User: The target is a FeoA-like domain protein from Methanosarcinales, and the binder is an antibody Fv.

Target: MDIHTTNLAQMAPGAPARIMEIGGGHGIRQKLNLRGISEGSLVRVISNTGPITIEVDRNVVSIGRGMAQKIRVAMV

Starting design: VH: QVQLVQSGAEVKKPGSSVKVSCKASGGTSKLSVSSWVRQAPGQGLEYLGYIIPRFGIANYNEKFKGRVTITADKSTSTAYMELSSLRSEDTAVYYCARLLFKPFSPYTSTLVWGQGTMVTVSS VL: DVVMTQSPLSLPVTLGQPASISCRSSQSLLYGGGDTYLNWFQQRPGQSPRRLIYKVSNRDSGVPDRFSGSGSGTDFTLKISRVEAEDVGVYYCMQVLGSRQTFGQGTKLEIK

The predicted pose of the binder on its target:
């Protein structure tokens, strides 16, 4: 039994996901929190052809691929 | 090392409910997924659902929606599965499992199992 | 629901010989950017299930390297290169796509 987890950089456009864990330290977490992105947030991937662009709570946020690889997500 | 201990065997009448507990001990991580499967005698495994205790998010197998409720008590590291409106075909061993994530490690998870709880529904 | 079909359902094997178990899904298990969400479980007689393989081919911690998983799309295989006595039990494939995770019927492995 497994919940479907991957990193945010691996998510296809249009796929909904829940942020399970933000890696990379407290500073990165704090920067993302200021943009409305926290552990437990529901997000939708808009684009992954460069930076990872997501929609969270009607806001659009772009995340560098290296940072996105440190964000564990669950598919919903 | 995480260990899961389930509540004891139960004998129930049709139409009643059962609530099985699953207590984790031994250094549980803050992020985990508690899930439940069952196995009728001589049969295969059947998935019931899960809960993510940190977020309070539960998800159920559609087959059991309306009859199954999965909850968690973070203060006691205990998950619960309640099945209502019991029928004879609900007779099974009920297993809990806990998926444990190492912090910030995308490559490793550990799946730990309880010992199982026999629930017998006798008409 | 995604239907998982295993074959064979019964697998008698001579000790030390290889074993192969097939699993087919009714739809692709590829989701979320390229991972394929198929797991293999072992249940020894009288024991709780144990995860052997996750995401098609990744062995879980403590699983001997004689176990290997492969496959893509809808067709998957669990192989045991040399069957040992402790390998007796029932093997299940499981799809973990969405909230309706489903198991195959199981394959009972026995020593001849």
């Amino acid at each position: 039994m497994d919940i479907h987890t991957t990193n945010l950089a691996q998510m296809a456009p249009g796929a909904p996901a829940r942020i399970m864990e933000i890696g990379g330290g407290h500073g990165i977490r704090q920067k993302l929190n200021l943009r409305g992105i926290s552990e437990g947030s529901l997000v939708r991937v808009i684009s992954n052809t460069g930076p990872i662009t997501i929609e969270v709570d009607r806001n659009v946020v772009s995340i560098g691929r290296g940072m996105a690889q440190k964000i564990r997500v669950a598919m919903v | 090392q995480v260990q899961l201990v389930q509540s004891g065997a139960e004998v129930k009448k049709p139409g009643s409910s059962v609530k099985v507990s699953c207590k984790a001990s031994g250094g549980t991580s803050k992020l985990s997924v508690s899930s439940w499967v069952r196995q009728a005698p001589g049969q295969g495994l059947e998935y019931l659902g899960y809960i993510i205790p940190r977020f309070g998010i539960a998800n159920y197998n559609e087959k059991f929606k309306g009859r199954v409720t999965i909850t968690a008590d973070k203060s006691t590291s205990t998950a619960y599965m309640e099945l209502s409106s019991l029928r004879s075909e609900d007779t099974a061993v009920y297993y809990c499992a806990r998926l444990l994530f190492k912090p910030f490690s995308p490559y490793t998870s550990t799946l730990v199992w309880g010992q199982g709880t026999m629930v017998t529904v006798s008409s | 629901d995604v239907v998982m079909t295993q074959s064979p359902l019964s697998l008698p094997v001579t000790l030390g010989q290889p074993a192969s178990i097939s699993c087919r899904s009714s739809q692709s298990l590829l989701y979320g950017g390229g991972d394929t969400y198929l797991n293999w479980f072992q249940q020894r007689p009288g024991q709780s299930p144990r995860r052997l393989i996750y995401k098609v081919s990744n062995r879980d911690s403590g699983v001997p390297d004689r176990f290997s998983g492969s496959g893509s799309g809808t067709d998957f295989t669990l192989k045991i290169s040399r069957v040992e006595a402790e390998d007796v039990g029932v093997y299940y494939c499981m799809q973990v796509l969405g909230s309706r995770q489903t198991f195959g019927q199981g394959t009972k492995l026995e020593i001849k």

How does the design sit?

Expert: It wraps around the target's N-terminus. Target M1 lies between the variable domains, D2 forms a salt bridge with VL R51, I3 meets the VH loops, and H4 hydrogen-bonds to the CDR-L3 backbone. CDR-H2 covers target R18, M20 and E39.

Structures and outcomes alike come from computer prediction, not from an assay. Numbering is sequential along each chain; binder residues carry VH or VL, and unmarked residues are the target's.

User: What does the first round, VH F104L in CDR-H3, do?

Expert: It ranks about the same, so the parent sequence stays. Phenylalanine rests against E21, I22 and G23, whereas leucine finds no lasting partner. Elsewhere, VH S35 and VL Q101 gain hydrogen bonds to the M1 backbone.

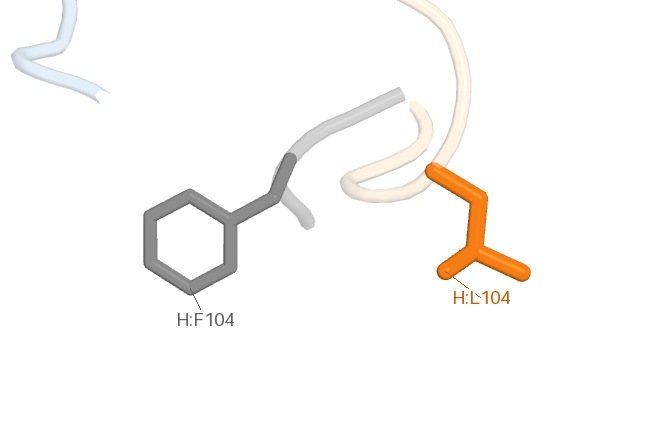
VH F104L, with the old binder laid onto the new pose: old side chain gray, new one orange, and target residues, blue in other close-ups, too distant to draw. Throughout, dashed lines are the polar contacts of just the one model drawn; only those that persist from model to model count as bonds in the text.

User: And a polar residue there, VH F104N?

Expert: The ranking again hardly moves, and the swap is dropped. The same contacts vanish, while the VH P106 backbone hydrogen-bonds to T5 and VL N39 to H4. The ring appears dispensable.

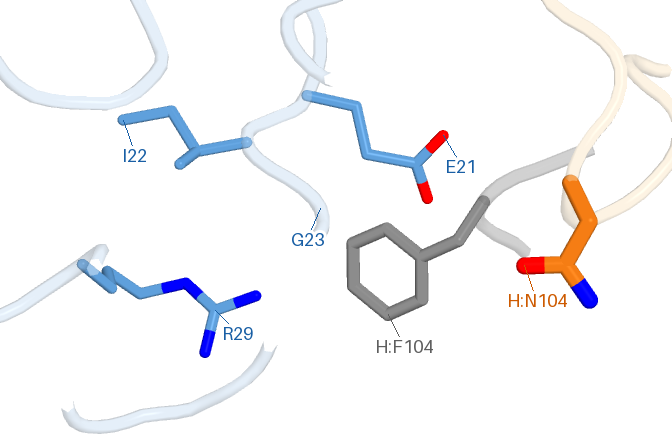
VH F104N near target E21, I22, G23 and R29.

User: What about VH L111A, at the base of CDR-H3?

Expert: The modelled interface improves, and this becomes the parent sequence. Alanine gives up leucine's contact with M1, while VL Y31 gains contacts with H4 and A12. Some others go, including the VL K55 hydrogen bond to T5. A smaller side chain may let the target's N-terminus settle more comfortably.

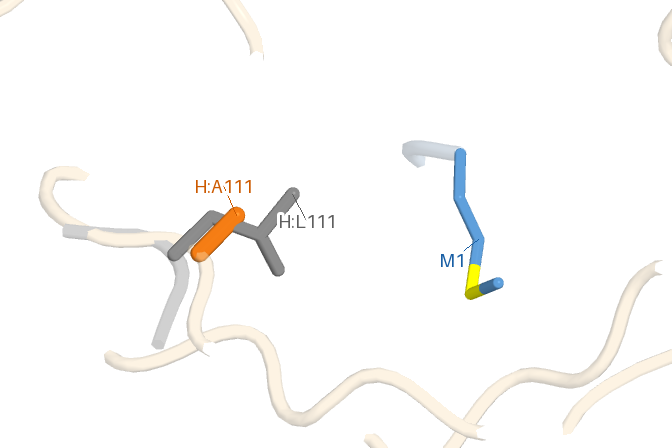
VH L111A beside target M1.

User: How does VL G32N + Y37W fare in CDR-L1?

Expert: It ranks higher, and both swaps carry forward. Glycine only grazes Q10; asparagine hydrogen-bonds to its backbone and lies against A12. Tryptophan keeps tyrosine's hydrogen bond and packing with H4, and trades a bond to the T5 backbone for packing there. Either the added amide or the broader ring could be responsible.

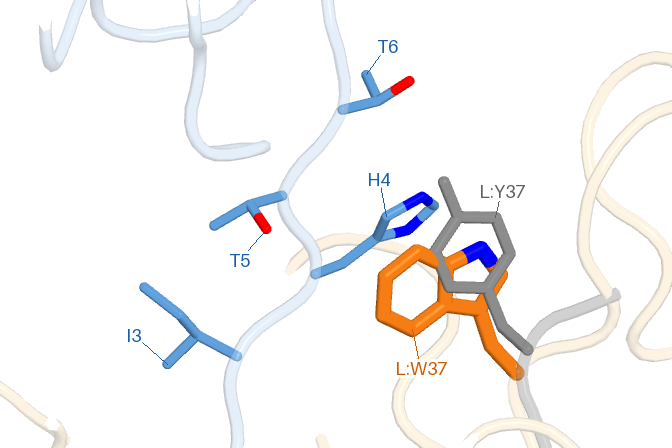
VL Y37W alongside target I3, H4, T5 and T6.

User: Next is VH Y50F + VL Q101W, in CDR-H2 and CDR-L3.

Expert: The modelled interaction gets much weaker, so neither is kept. Tyrosine touches I3 and hydrogen-bonds to the M75 backbone, while glutamine brushes D2 and I3. Both replacements lie against H4 instead. The pose shifts, and VH S35 and VH V37 lose M1. The missing hydroxyl, the added bulk or both may unseat the N-terminus.

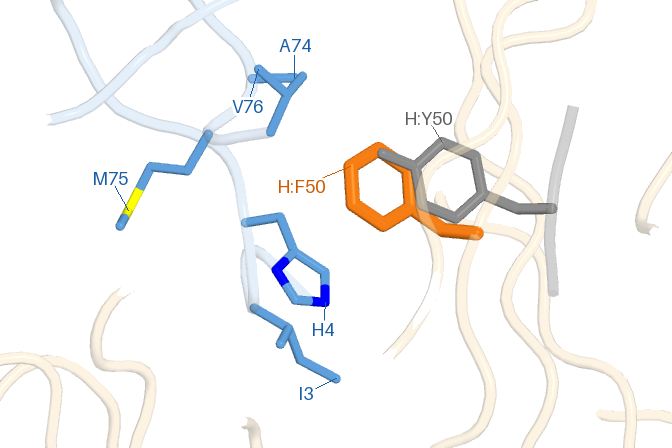
VH Y50F with target I3, H4 and M75.

User: What happens with VH F101T + VL V96F, in the two CDR3 loops?

Expert: The pair ranks far lower and is discarded. In the parent sequence, VH F101 touches I3, T5 and R72, and VL V96 touches D2 and I3. The variant cannot be placed reliably, so lost packing or crowding around I3 is only a guess.

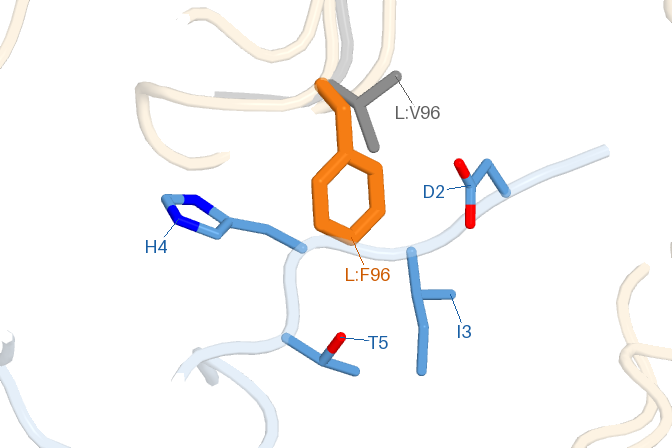
VL V96F laid onto the earlier design's pose, with target D2, I3, H4 and T5.

User: And VH I52G, in CDR-H2?

Expert: This is predicted to diminish binding sharply, so isoleucine stays. It lies against M20, while the glycine variant yields no trustworthy pose. Removing the side chain plausibly costs hydrophobic contact and loosens the loop.

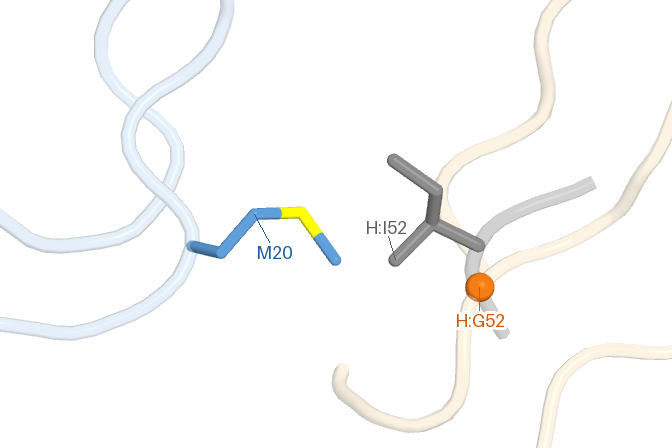
VH I52G laid onto the earlier design's pose, near target M20.

User: What does VH S35Y do at the end of CDR-H1?

Expert: The modelled interface deteriorates, and serine is retained. Tyrosine reaches I3 as well as serine's partner M1, but VH Y47 loses M1. The ring may crowd that pocket.

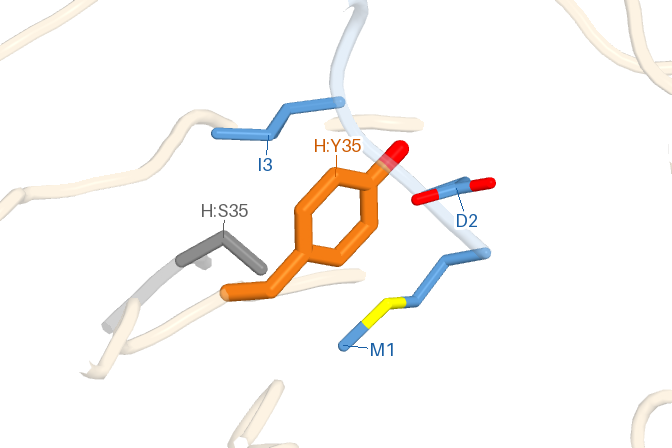
VH S35Y with target M1, D2 and I3.

User: How about VH Y50F + I52Y?

Expert: It ranks worse, leaving the parent sequence in place. Phenylalanine keeps I3 but lacks the hydroxyl for the M75 backbone. The new tyrosine touches R18 as well as M20, yet VH L31 and VH F55 lose M20. Its bulk may displace its neighbours, though the swaps' effects cannot be separated.

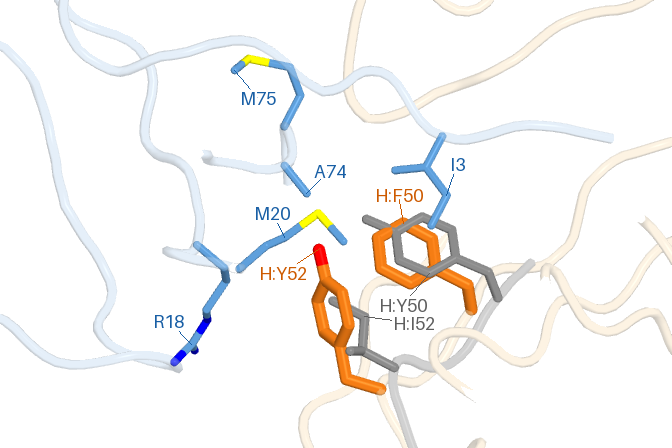
VH Y50F + I52Y among target I3, R18, M20 and M75.

User: Further along that loop, VH I57V?

Expert: This swap is predicted to boost binding and joins the parent sequence. Valine, one carbon smaller, rests on R18 just as isoleucine does, and VH F101 loses R72. These contacts do not explain the gain.

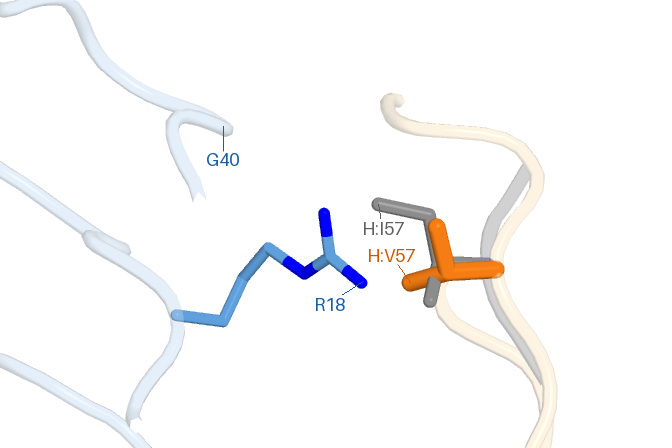
VH I57V near target R18 and G40.

User: What comes of VH L31F + A111F, in CDR-H1 and CDR-H3?

Expert: The modelled interface deteriorates badly, and both are dropped. VH position 31 exchanges M20 for E21. At VH position 111, alanine scarcely reaches M1, whereas phenylalanine presses on M1 and D2. Crowding would fit the earlier benefit of alanine, but this round does not isolate it.

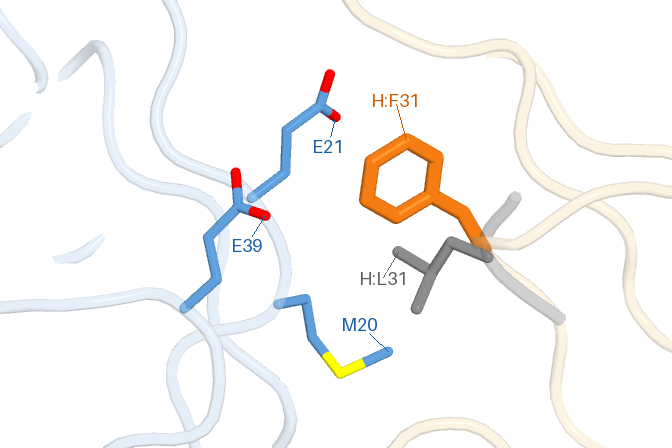
VH L31F with target M20, E21 and E39.

User: And VH F104Q?

Expert: The ranking is essentially level, so the parent sequence stands. Packing against E21 and G23 gives way to a hydrogen bond from the glutamine backbone to R72, which VH Y107 now also touches. The position again looks tolerant.

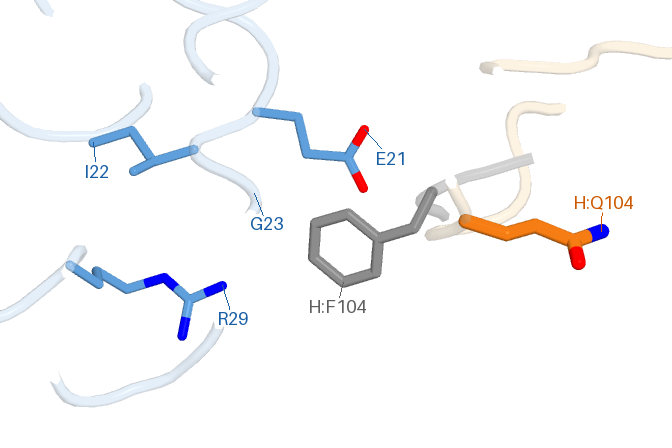
VH F104Q near target E21, I22, G23 and R29.

User: What about VH F101V + VL N32V?

Expert: The modelled interaction gets weaker, and neither carries forward. The VH valine loses phenylalanine's contact with I3 and only skims R72. The VL valine keeps A12, but its side chain cannot make asparagine's hydrogen bond to Q10. Either loss could matter.

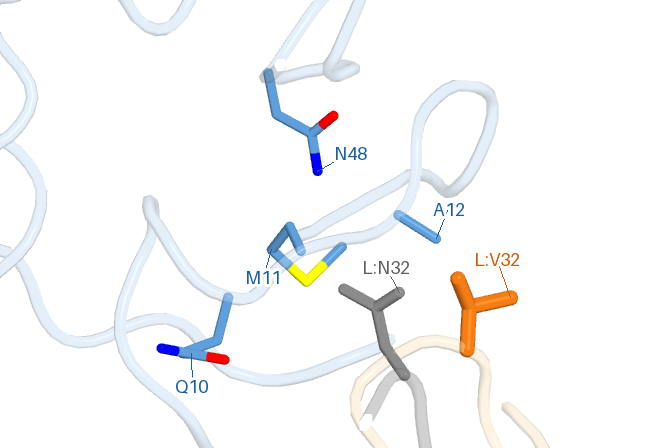
VL N32V beside target Q10, M11, A12 and N48.

User: Next, VH V57D + VL N39H, the latter in CDR-L1?

Expert: The rank is little changed, and the pair is not adopted. Aspartate keeps valine's R18 contact, adds a salt bridge there and reaches V76. Histidine preserves asparagine's hydrogen bond to D2 and adds packing. The cost of stripping water from polar groups may offset these gains.

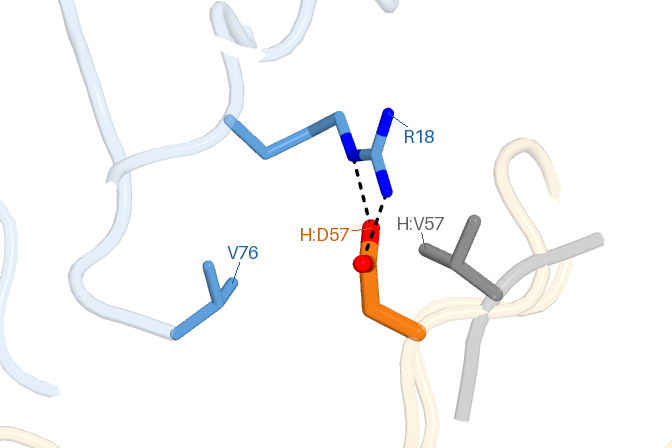
VH V57D with target R18 and V76.

User: And VH L31W + P103E, in CDR-H1 and CDR-H3?

Expert: It ranks lower and is set aside. Tryptophan meets E39 instead of leucine's M20, and VH Y47 loses M1. Glutamate, like proline, only grazes E21, and now R72 too. Leaving M20 or losing proline's rigidity could be responsible.

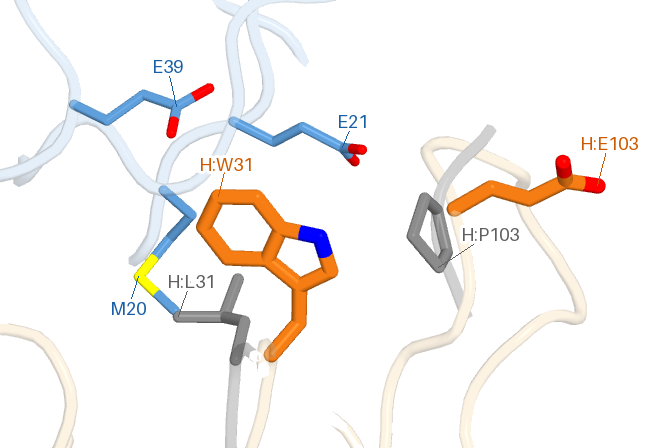
VH L31W + P103E near target M20, E21 and E39.

User: Which design is best overall?

Expert: The one carrying VH L111A + I57V and VL G32N + Y37W. It ranks far better than the start, with moderate confidence in its predicted interface.

Final design: VH: QVQLVQSGAEVKKPGSSVKVSCKASGGTSKLSVSSWVRQAPGQGLEYLGYIIPRFGVANYNEKFKGRVTITADKSTSTAYMELSSLRSEDTAVYYCARLLFKPFSPYTSTAVWGQGTMVTVSS VL: DVVMTQSPLSLPVTLGQPASISCRSSQSLLYNGGDTWLNWFQQRPGQSPRRLIYKVSNRDSGVPDRFSGSGSGTDFTLKISRVEAEDVGVYYCMQVLGSRQTFGQGTKLEIK

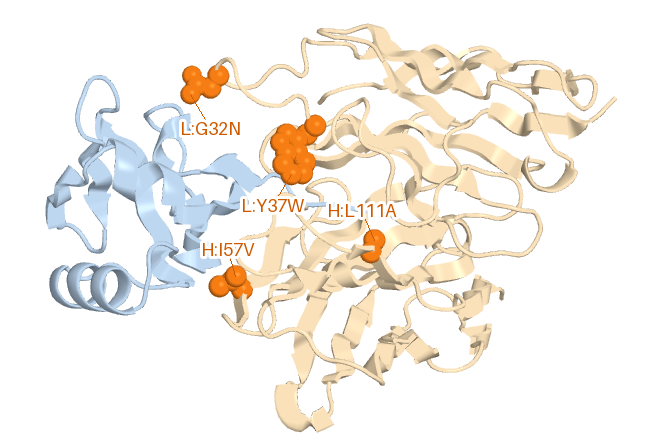
The final complex, target pale blue and binder pale orange, with side chains that differ from the start as orange spheres.

User: What does this target want from a binder?

Expert: The predictions favor a hydrophobic but uncrowded pocket for M1, with small residues at VH positions 35 and 111. D2 pairs with VL R51, while VH Y50, VH F101 and VL V96 surround I3. Variants replacing those last three rank lower, though always with two swaps at once.

In CDR-L1, they favor VL N32 and VL W37 together: an amide for the Q10 backbone and a broad ring for H4. Near M20 and R18, they favor modest aliphatic side chains, as in VH L31, VH I52 and VH V57. VH position 104 tolerates every replacement tried.

They argue against glycine at VH position 52 and tyrosine at VH position 35. From paired swaps, they also discourage aromatic rings at VH positions 31, 52 and 111 and VL positions 96 and 101. Extra contacts alone do not ensure a stronger modelled interaction.